User: Which surface of mycoredoxin, from Mycobacteriales, does this 90-residue minibinder cover?

Target: MTTPIDTPQTSEHVTIYATKWCPFCIRLVSALKVKGVPFEAWDVDKHEDLGEWVKSVNEGNRVVPTVLYSDGTHATNPSSDEVERKYEELAQS

Starting binder: FHGEFDEEEMEEKMRPQAPEYIEVVLDIIDEIGGSEELRRRFLRAMERLRRKGEIFLRAMARLIKFLLYADDITERSFSRFIEELERMAR

Predicted structure:
Amino acid sequence: MTTPIDTPQTSEHVTIYATKWCPFCIRLVSALKVKGVPFEAWDVDKHEDLGEWVKSVNEGNRVVPTVLYSDGTHATNPSSDEVERKYEELAQS
Amino acid sequence: FHGEFDEEEMEEKMRPQAPEYIEVVLDIIDEIGGSEELRRRFLRAMERLRRKGEIFLRAMARLIKFLLYADDITERSFSRFIEELERMAR
């Protein structure tokens, strides 16, 4: 059962919804640290409401990693280069 | 990363997928411009640890904790972590 879910409130330009065991999630988080991109990451296994939002933007599937940007757009399983480029755009605004 | 890292849960989740995590680590070593020495030390430690069963899973869980929670990921910080892996591999 999925209902419309409000976009989570965030405090960084880049917010990652992930699990700690997913290899793709680990790769993204680690690469962004190396690049120096500021971000927050939330474990959807520990935050059911965030997991529901992730499903709502991924055709009902809990797809991780899913990134929410401060402009309200999102990306599903983006590369670290893609996230870096988007962050640089957001930080210049 | 927000929240505590549960090493036991991580070991259970990693059990069927351990080779994929090794590939992730190699990608990160490449991302930091890691030396061939760093890469070789990691792979040698992993080869030895693969034979140690539960110790291997514990080492991998700690490695992931390092990647997710370390303040920085550099040649120096990664090298210090690999020393722990090497001790576990002995």
């Amino acid at each position: 059962m999925t209902t419309p879910i409000d976009t989570p409130q965030t405090s960084e330009h880049v917010t990652i919804y992930a699990t700690k065991w997913c290899p793709f999630c680990i790769r993204l988080v680690s690469a962004l640290k190396v690049k120096g991109v500021p971000f927050e990451a939330w474990d959807v296994d520990k935050h059911e409401d965030l997991g529901e939002w992730v499903k709502s933007v991924n055709e009902g599937n809990r797809v991780v990693p899913t990134v929410l940007y401060s402009d309200g757009t999102h990306a599903t399983n983006p590369s670290s280069d893609e996230v870096e480029r988007k962050y640089e755009e957001l930080a210049q605004s | 990363f927000h929240g505590e890292f549960d090493e036991e849960e991580m070991e259970e989740k990693m059990r069927p997928q351990a080779p994929e995590y090794i590939e992730v680590v190699l990608d990160i070593i490449d991302e930091i411009g890691g030396s061939e020495e760093l890469r070789r030390r990691f792979l040698r430690a992993m080869e030895r640890l693969r034979r140690k069963g539960e110790i291997f899973l514990r080492a991998m869980a700690r490695l992931i904790k390092f990647l997710l929670y370390a303040d920085d990921i550099t040649e120096r910080s990664f090298s210090r972590f690999i020393e722990e892996l090497e001790r576990m591999a002995r």

Model: It covers the target's helical face from P23 to K35, the loop carrying K20 and W21, and a strand around A41. Nothing here is measured; all structures and effects on binding are a model's predictions.

User: Say we put E20D and A70E into the binder. Gain, loss, or no real change?

Model: No real change is predicted, so the start remains the running best. The shorter aspartate still reaches target P23, and position 70 hydrogen-bonds to target K33 through its backbone, which either residue can do.

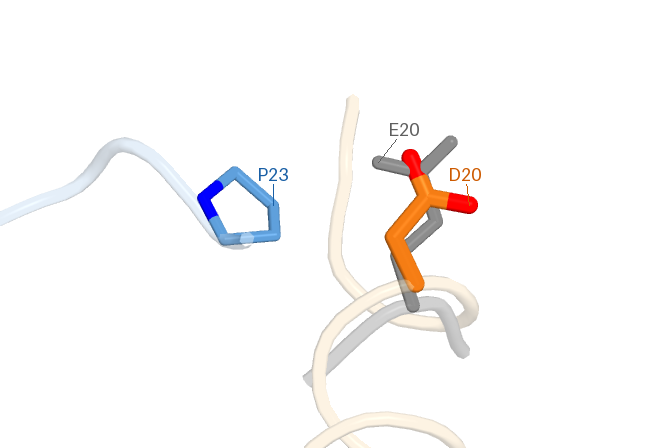
E20D beside target P23, with the old side chain gray, the new one orange and target residues blue. Each close-up shows one of several predicted models, with close polar atoms joined by dashes; only those that persist from model to model count as bonds in the text.

User: Is complex formation favoured or disfavoured by Q17I?

Model: Neither, in the model. Glutamine only grazes target W21, while isoleucine rests against target W21 and P23. Binder E20 loses its own contact with that proline, possibly offsetting the gain.

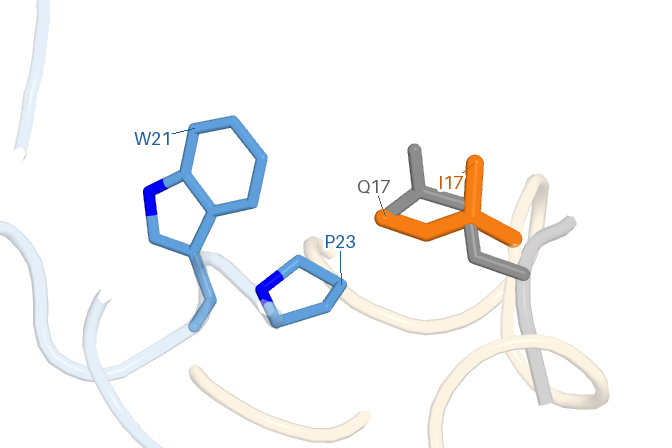
Q17I with target W21 and P23.

User: Would an M10A variant beat the running best?

Model: Probably not; they are predicted to be even. Alanine gives up methionine's contact with target K20 but still touches target W21, which binder F5 and E9 now also meet.

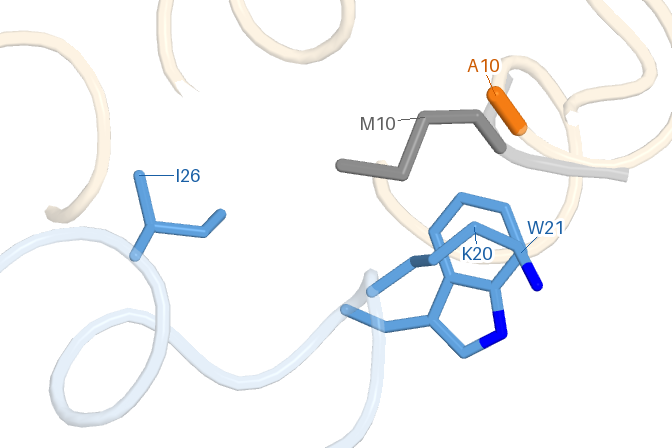
M10A with target K20, W21 and I26.

User: Were the binder to carry Y21N, V24L and L67F, how would it fare?

Model: Likely worse. Tyrosine hydrogen-bonds to the backbone of target W21 and lies against target W21, P23 and I26; asparagine makes no lasting contact. L24 also loses target P23, while F67 keeps leucine's partners. The missing tyrosine is a plausible cause, though not an isolated one.

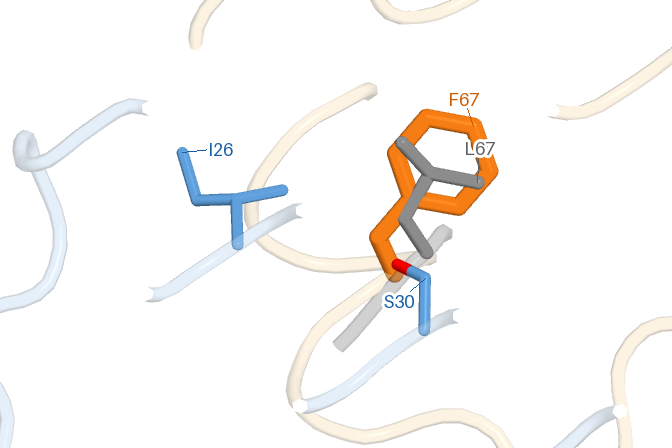
L67F with target I26 and S30.

User: Good or bad for binding: E9Q, I28Y and L68M?

Model: Bad, by prediction. Glutamine forfeits the salt bridge to target K46, tyrosine trades target A31 for V34, and methionine loses leucine's contact with target K20. Any of these could contribute.

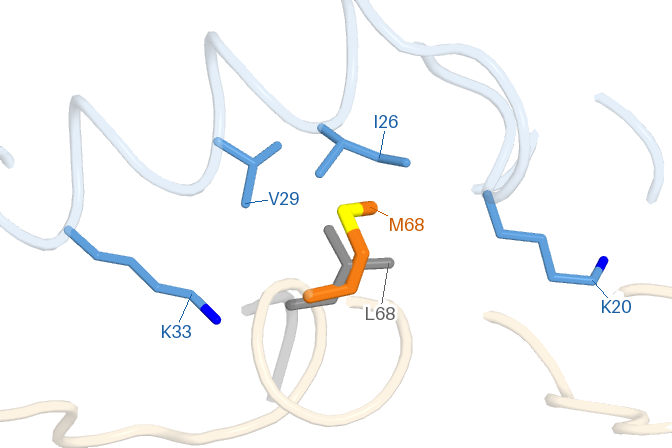
L68M with target K20, I26, V29 and K33.

User: Do F5E, K13L and Y21Q tighten or loosen the modelled complex?

Model: They loosen it greatly, leaving no reliable bound arrangement to inspect. In the running best, F5 grazes target K20, and K13 and Y21 lie against target W21. Removing the tyrosine is again suspect, but the substitutions cannot be separated.

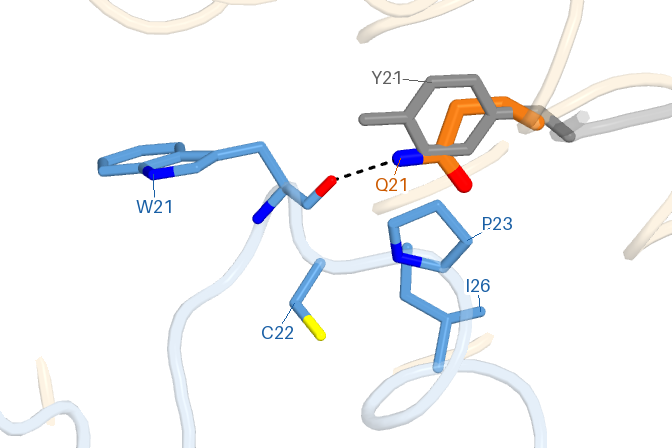
Y21Q with target W21, C22, P23 and I26.

User: Say we introduce F1V, L67T and L68A. Gain or loss?

Model: A large predicted loss, and the binder cannot be placed with confidence. The original side chains together cover target A18, K20, I26, V29 and A41, so shrinking them probably strips away too much nonpolar contact.

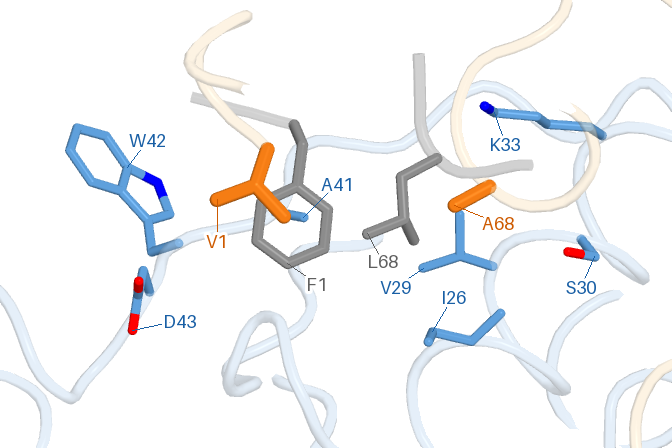
F1V and L68A with target I26, V29, S30, K33 and A41 to D43.

User: Is complex formation favoured by P16A and V25A?

Model: Favoured, in the model, and this variant becomes the running best. Neither position steadily touches the target, before or after. Elsewhere, binder Q17 gains target P23 and binder L67 gains target S30. Proline disrupts helical hydrogen bonding, so its removal may steady the first helix, though V25A could matter too.

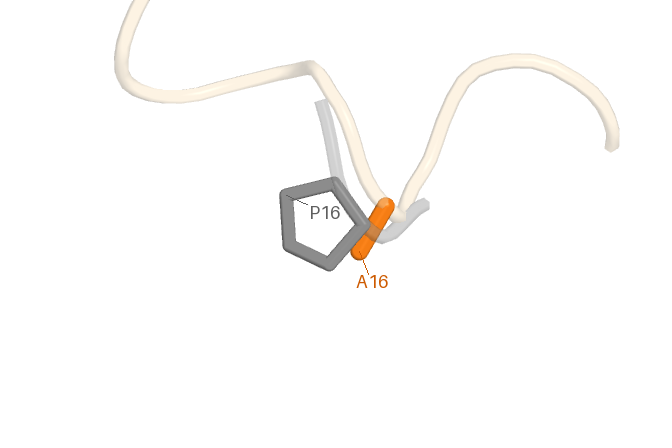
P16A, with no target residue near enough to draw.

User: With those alanines carried forward, would F1W, I28Y and I73H beat the running best?

Model: Probably not; the variant is predicted to fall short. Tryptophan adds target T19, but Y28 leaves target S30 and A31 for V34, and H73 trades target S30 for K33. Binder L67 and L68 also lose their backbone bonds to that lysine. Rings may fit poorly against this stretch of helix.

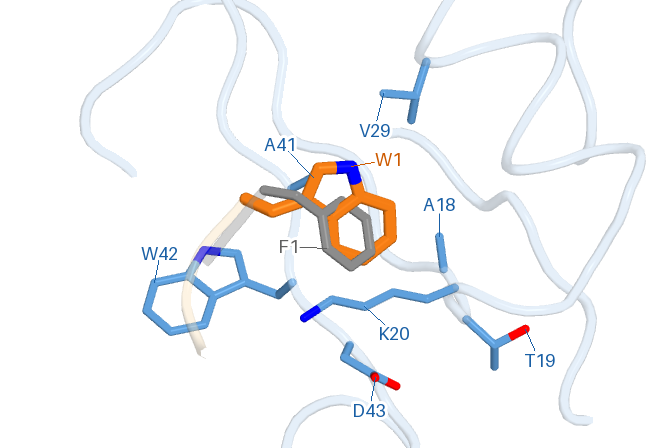
F1W with target A18, T19, K20, V29 and A41 to D43.

User: How would the binder fare with H2Y and L67W?

Model: Likely far worse. Histidine pairs backbone to backbone with target A41 and touches target E40 and W42; tyrosine merely brushes other residues. W67 loses target S30, and binder Y21 no longer lies against target W21. The added bulk may unseat the binder.

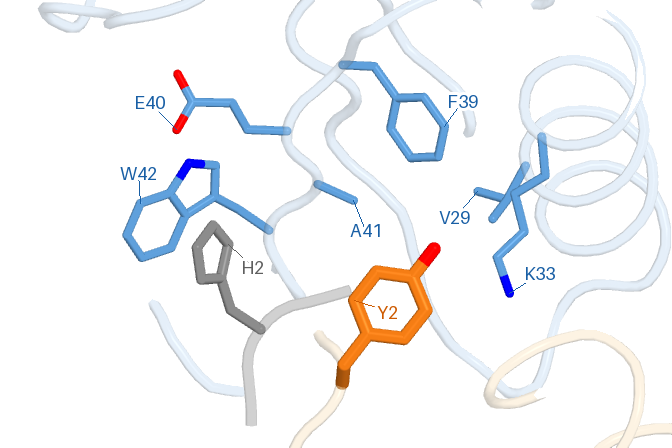
H2Y with target V29, K33 and F39 to W42.

User: Good or bad: E20V, V24D and E31W?

Model: Very bad, as computed. V20 keeps target P23. D24 forms a salt bridge with target R27 but abandons target I26, while W31 loses the bridge to target K35 and moves onto target R27 and A31. Placing a charge where valine packs may be costly, though it is not tested alone.

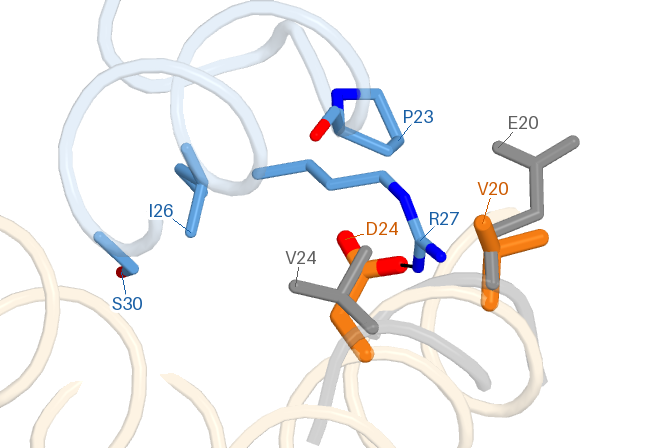
V24D and E20V with target P23, I26, R27 and S30.

User: Does E20G tighten or loosen the modelled complex?

Model: Neither. Glycine nearly loses glutamate's contact with target P23, while binder K13 gains a salt bridge to target D45. With aspartate also tolerated, this side chain seems to matter little.

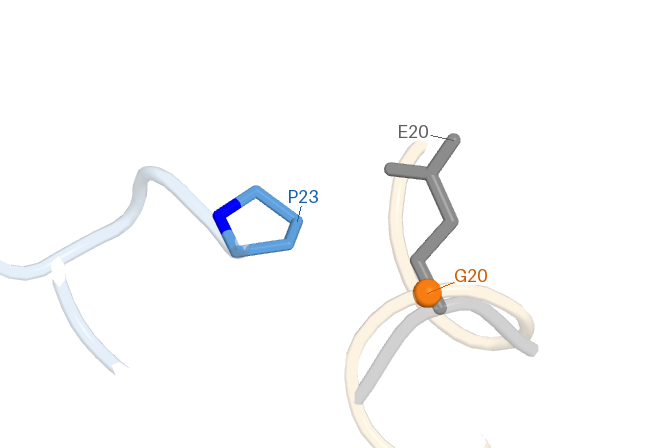
E20G beside target P23.

User: Say we make L67E. Gain, loss, or no real change?

Model: A large predicted loss. Glutamate still touches target I26, and a backbone hydrogen bond replaces the packing against target S30. The likely cost is holding a carboxylate, which prefers water, against a nonpolar patch that suits leucine.

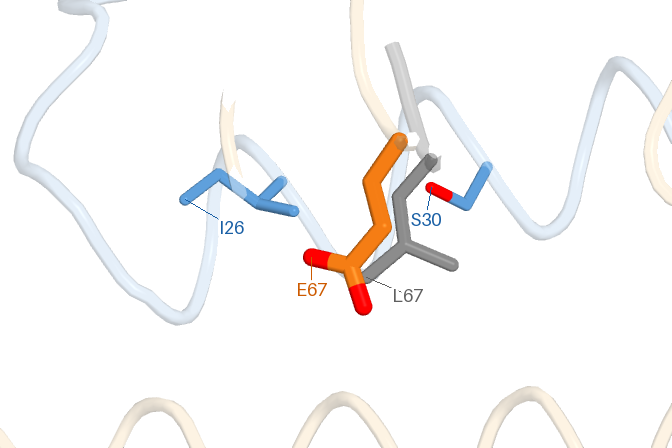
L67E with target I26 and S30.

User: Is complex formation favoured or disfavoured by L68A alone?

Model: Disfavoured, the model says. Alanine keeps the backbone bond to target K33 but cannot reach target K20, I26 or V29, and binder L67 loses its own bond to target K33. Leucine's bulk appears necessary to fill this space.

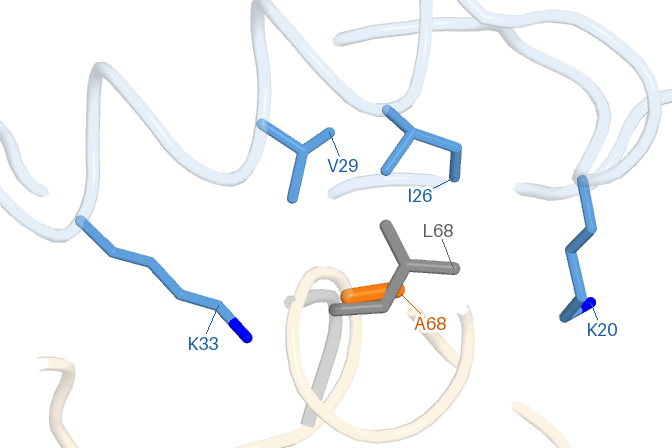
L68A with target K20, I26, V29 and K33.

User: Would a variant with E4K and D27R beat the running best?

Model: Probably not; they are modelled as even. Position 4 keeps its backbone bond to target K20. The new arginine lies against target R27, exchanging a salt bridge for like charges, and binder E31 loses its bridge to target K35. These charge pairs may contribute little.

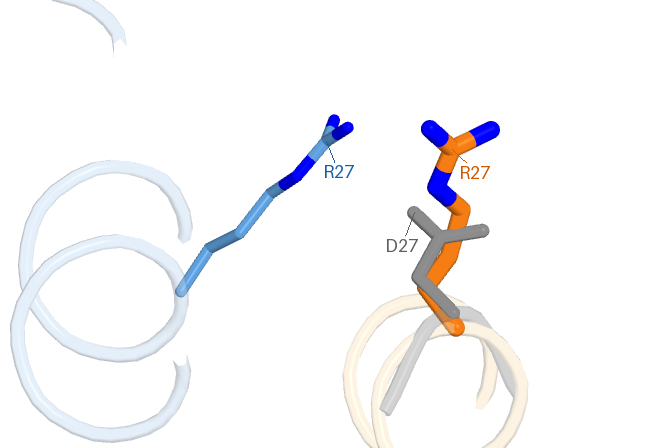
Binder D27R beside target R27.

User: How would H2D with R87E fare?

Model: Likely on par with the running best. Aspartate loses the backbone pairing with target A41 but stays against target W42 and hydrogen-bonds to target K20, D43 and H47, perhaps compensating. Position 87 has no stable target contact either way.

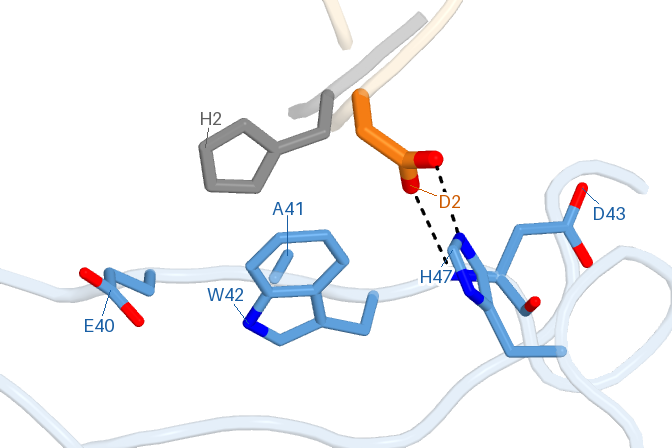
H2D with target E40 to D43 and H47.

User: Good or bad for binding: E23R?

Model: Good, by prediction, so it joins the running best. Both side chains only skim target R27, while binder F1 loses target V29 and binder L67 loses its bond to target K33. The contacts do not explain the gain.

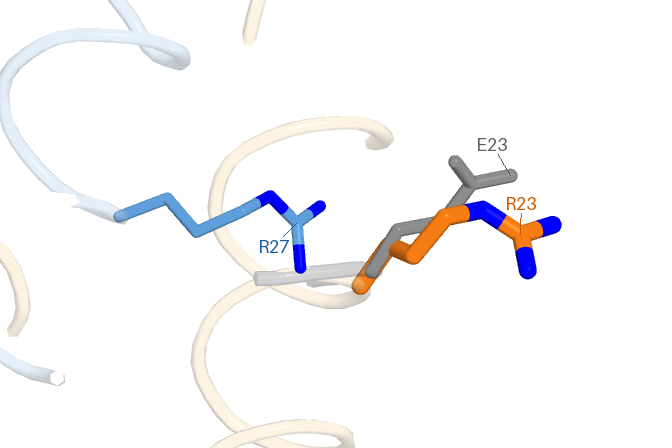
E23R beside target R27.

User: Do F1W and F66W tighten or loosen the modelled complex?

Model: They loosen it. W1 adds target T19, V29 and D43, while position 66 hardly meets target K33 with either ring. The contacts offer no clear cause, although both variants containing F1W fall short.

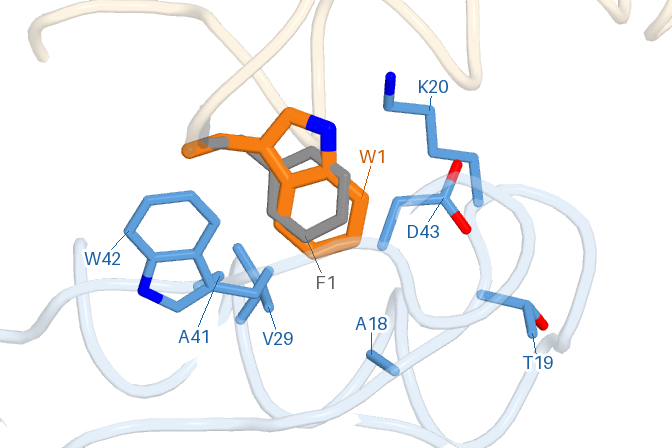
F1W with target A18, T19, K20, V29 and A41 to D43.

User: Say we introduce M10S, Q17M and I32M. Gain or loss?

Model: A predicted gain, giving a new running best. Serine lets go of target K20 but hydrogen-bonds to target W21, and binder F5 settles against both, perhaps using the vacated room. M17 keeps target P23, and M32 keeps target V34. No single substitution can be credited.

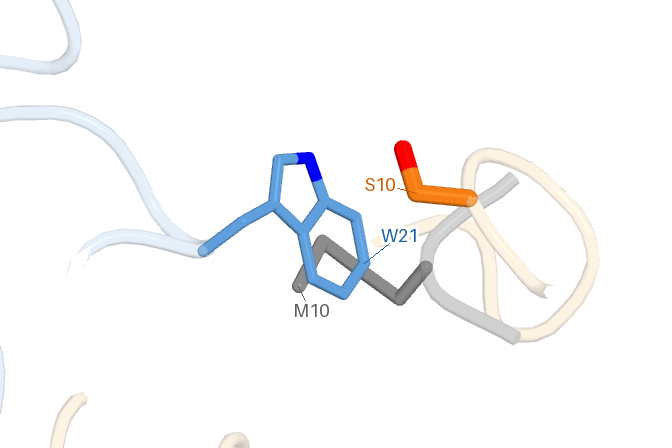
M10S beside target W21, with the old binder laid onto the new pose.

User: Which design is best overall?

Model: The one carrying M10S, P16A, Q17M, E23R, V25A and I32M. It is predicted to bind far better than the start, with a confidently modelled interface.

Its sequence: FHGEFDEEESEEKMRAMAPEYIRVALDIIDEMGGSEELRRRFLRAMERLRRKGEIFLRAMARLIKFLLYADDITERSFSRFIEELERMAR

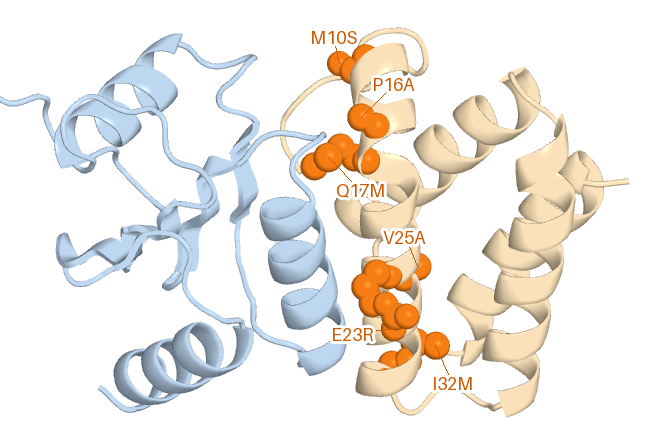
The final complex, with the target pale blue, the binder pale orange and side chains that differ from the start as orange spheres.

User: What does this target want from a binder?

Model: The predictions favour nonpolar cover around target I26. The clearest evidence is for the binder's leucines, where a charge at 67 or a small side chain at 68 is harmful by itself. Combined substitutions also suggest keeping tyrosine at 21, for its ring and hydrogen bond at target W21, and compact nonpolar residues at 24 and 28 along the target helix.

At the edge, binder F1 lies against the target strand and H2 pairs with its backbone. Variants with larger rings at 1, 2, 28 or 67 all fall short, though always alongside other substitutions. Position 20 and the charges at 4 and 27 look flexible.

The model also favours alanines at 16 and 25 together, arginine at 23, and serine at 10 combined with methionines at 17 and 32. Above all, it favours preserving the central nonpolar packing, and neither extra contacts nor a new salt bridge guarantees better predicted binding.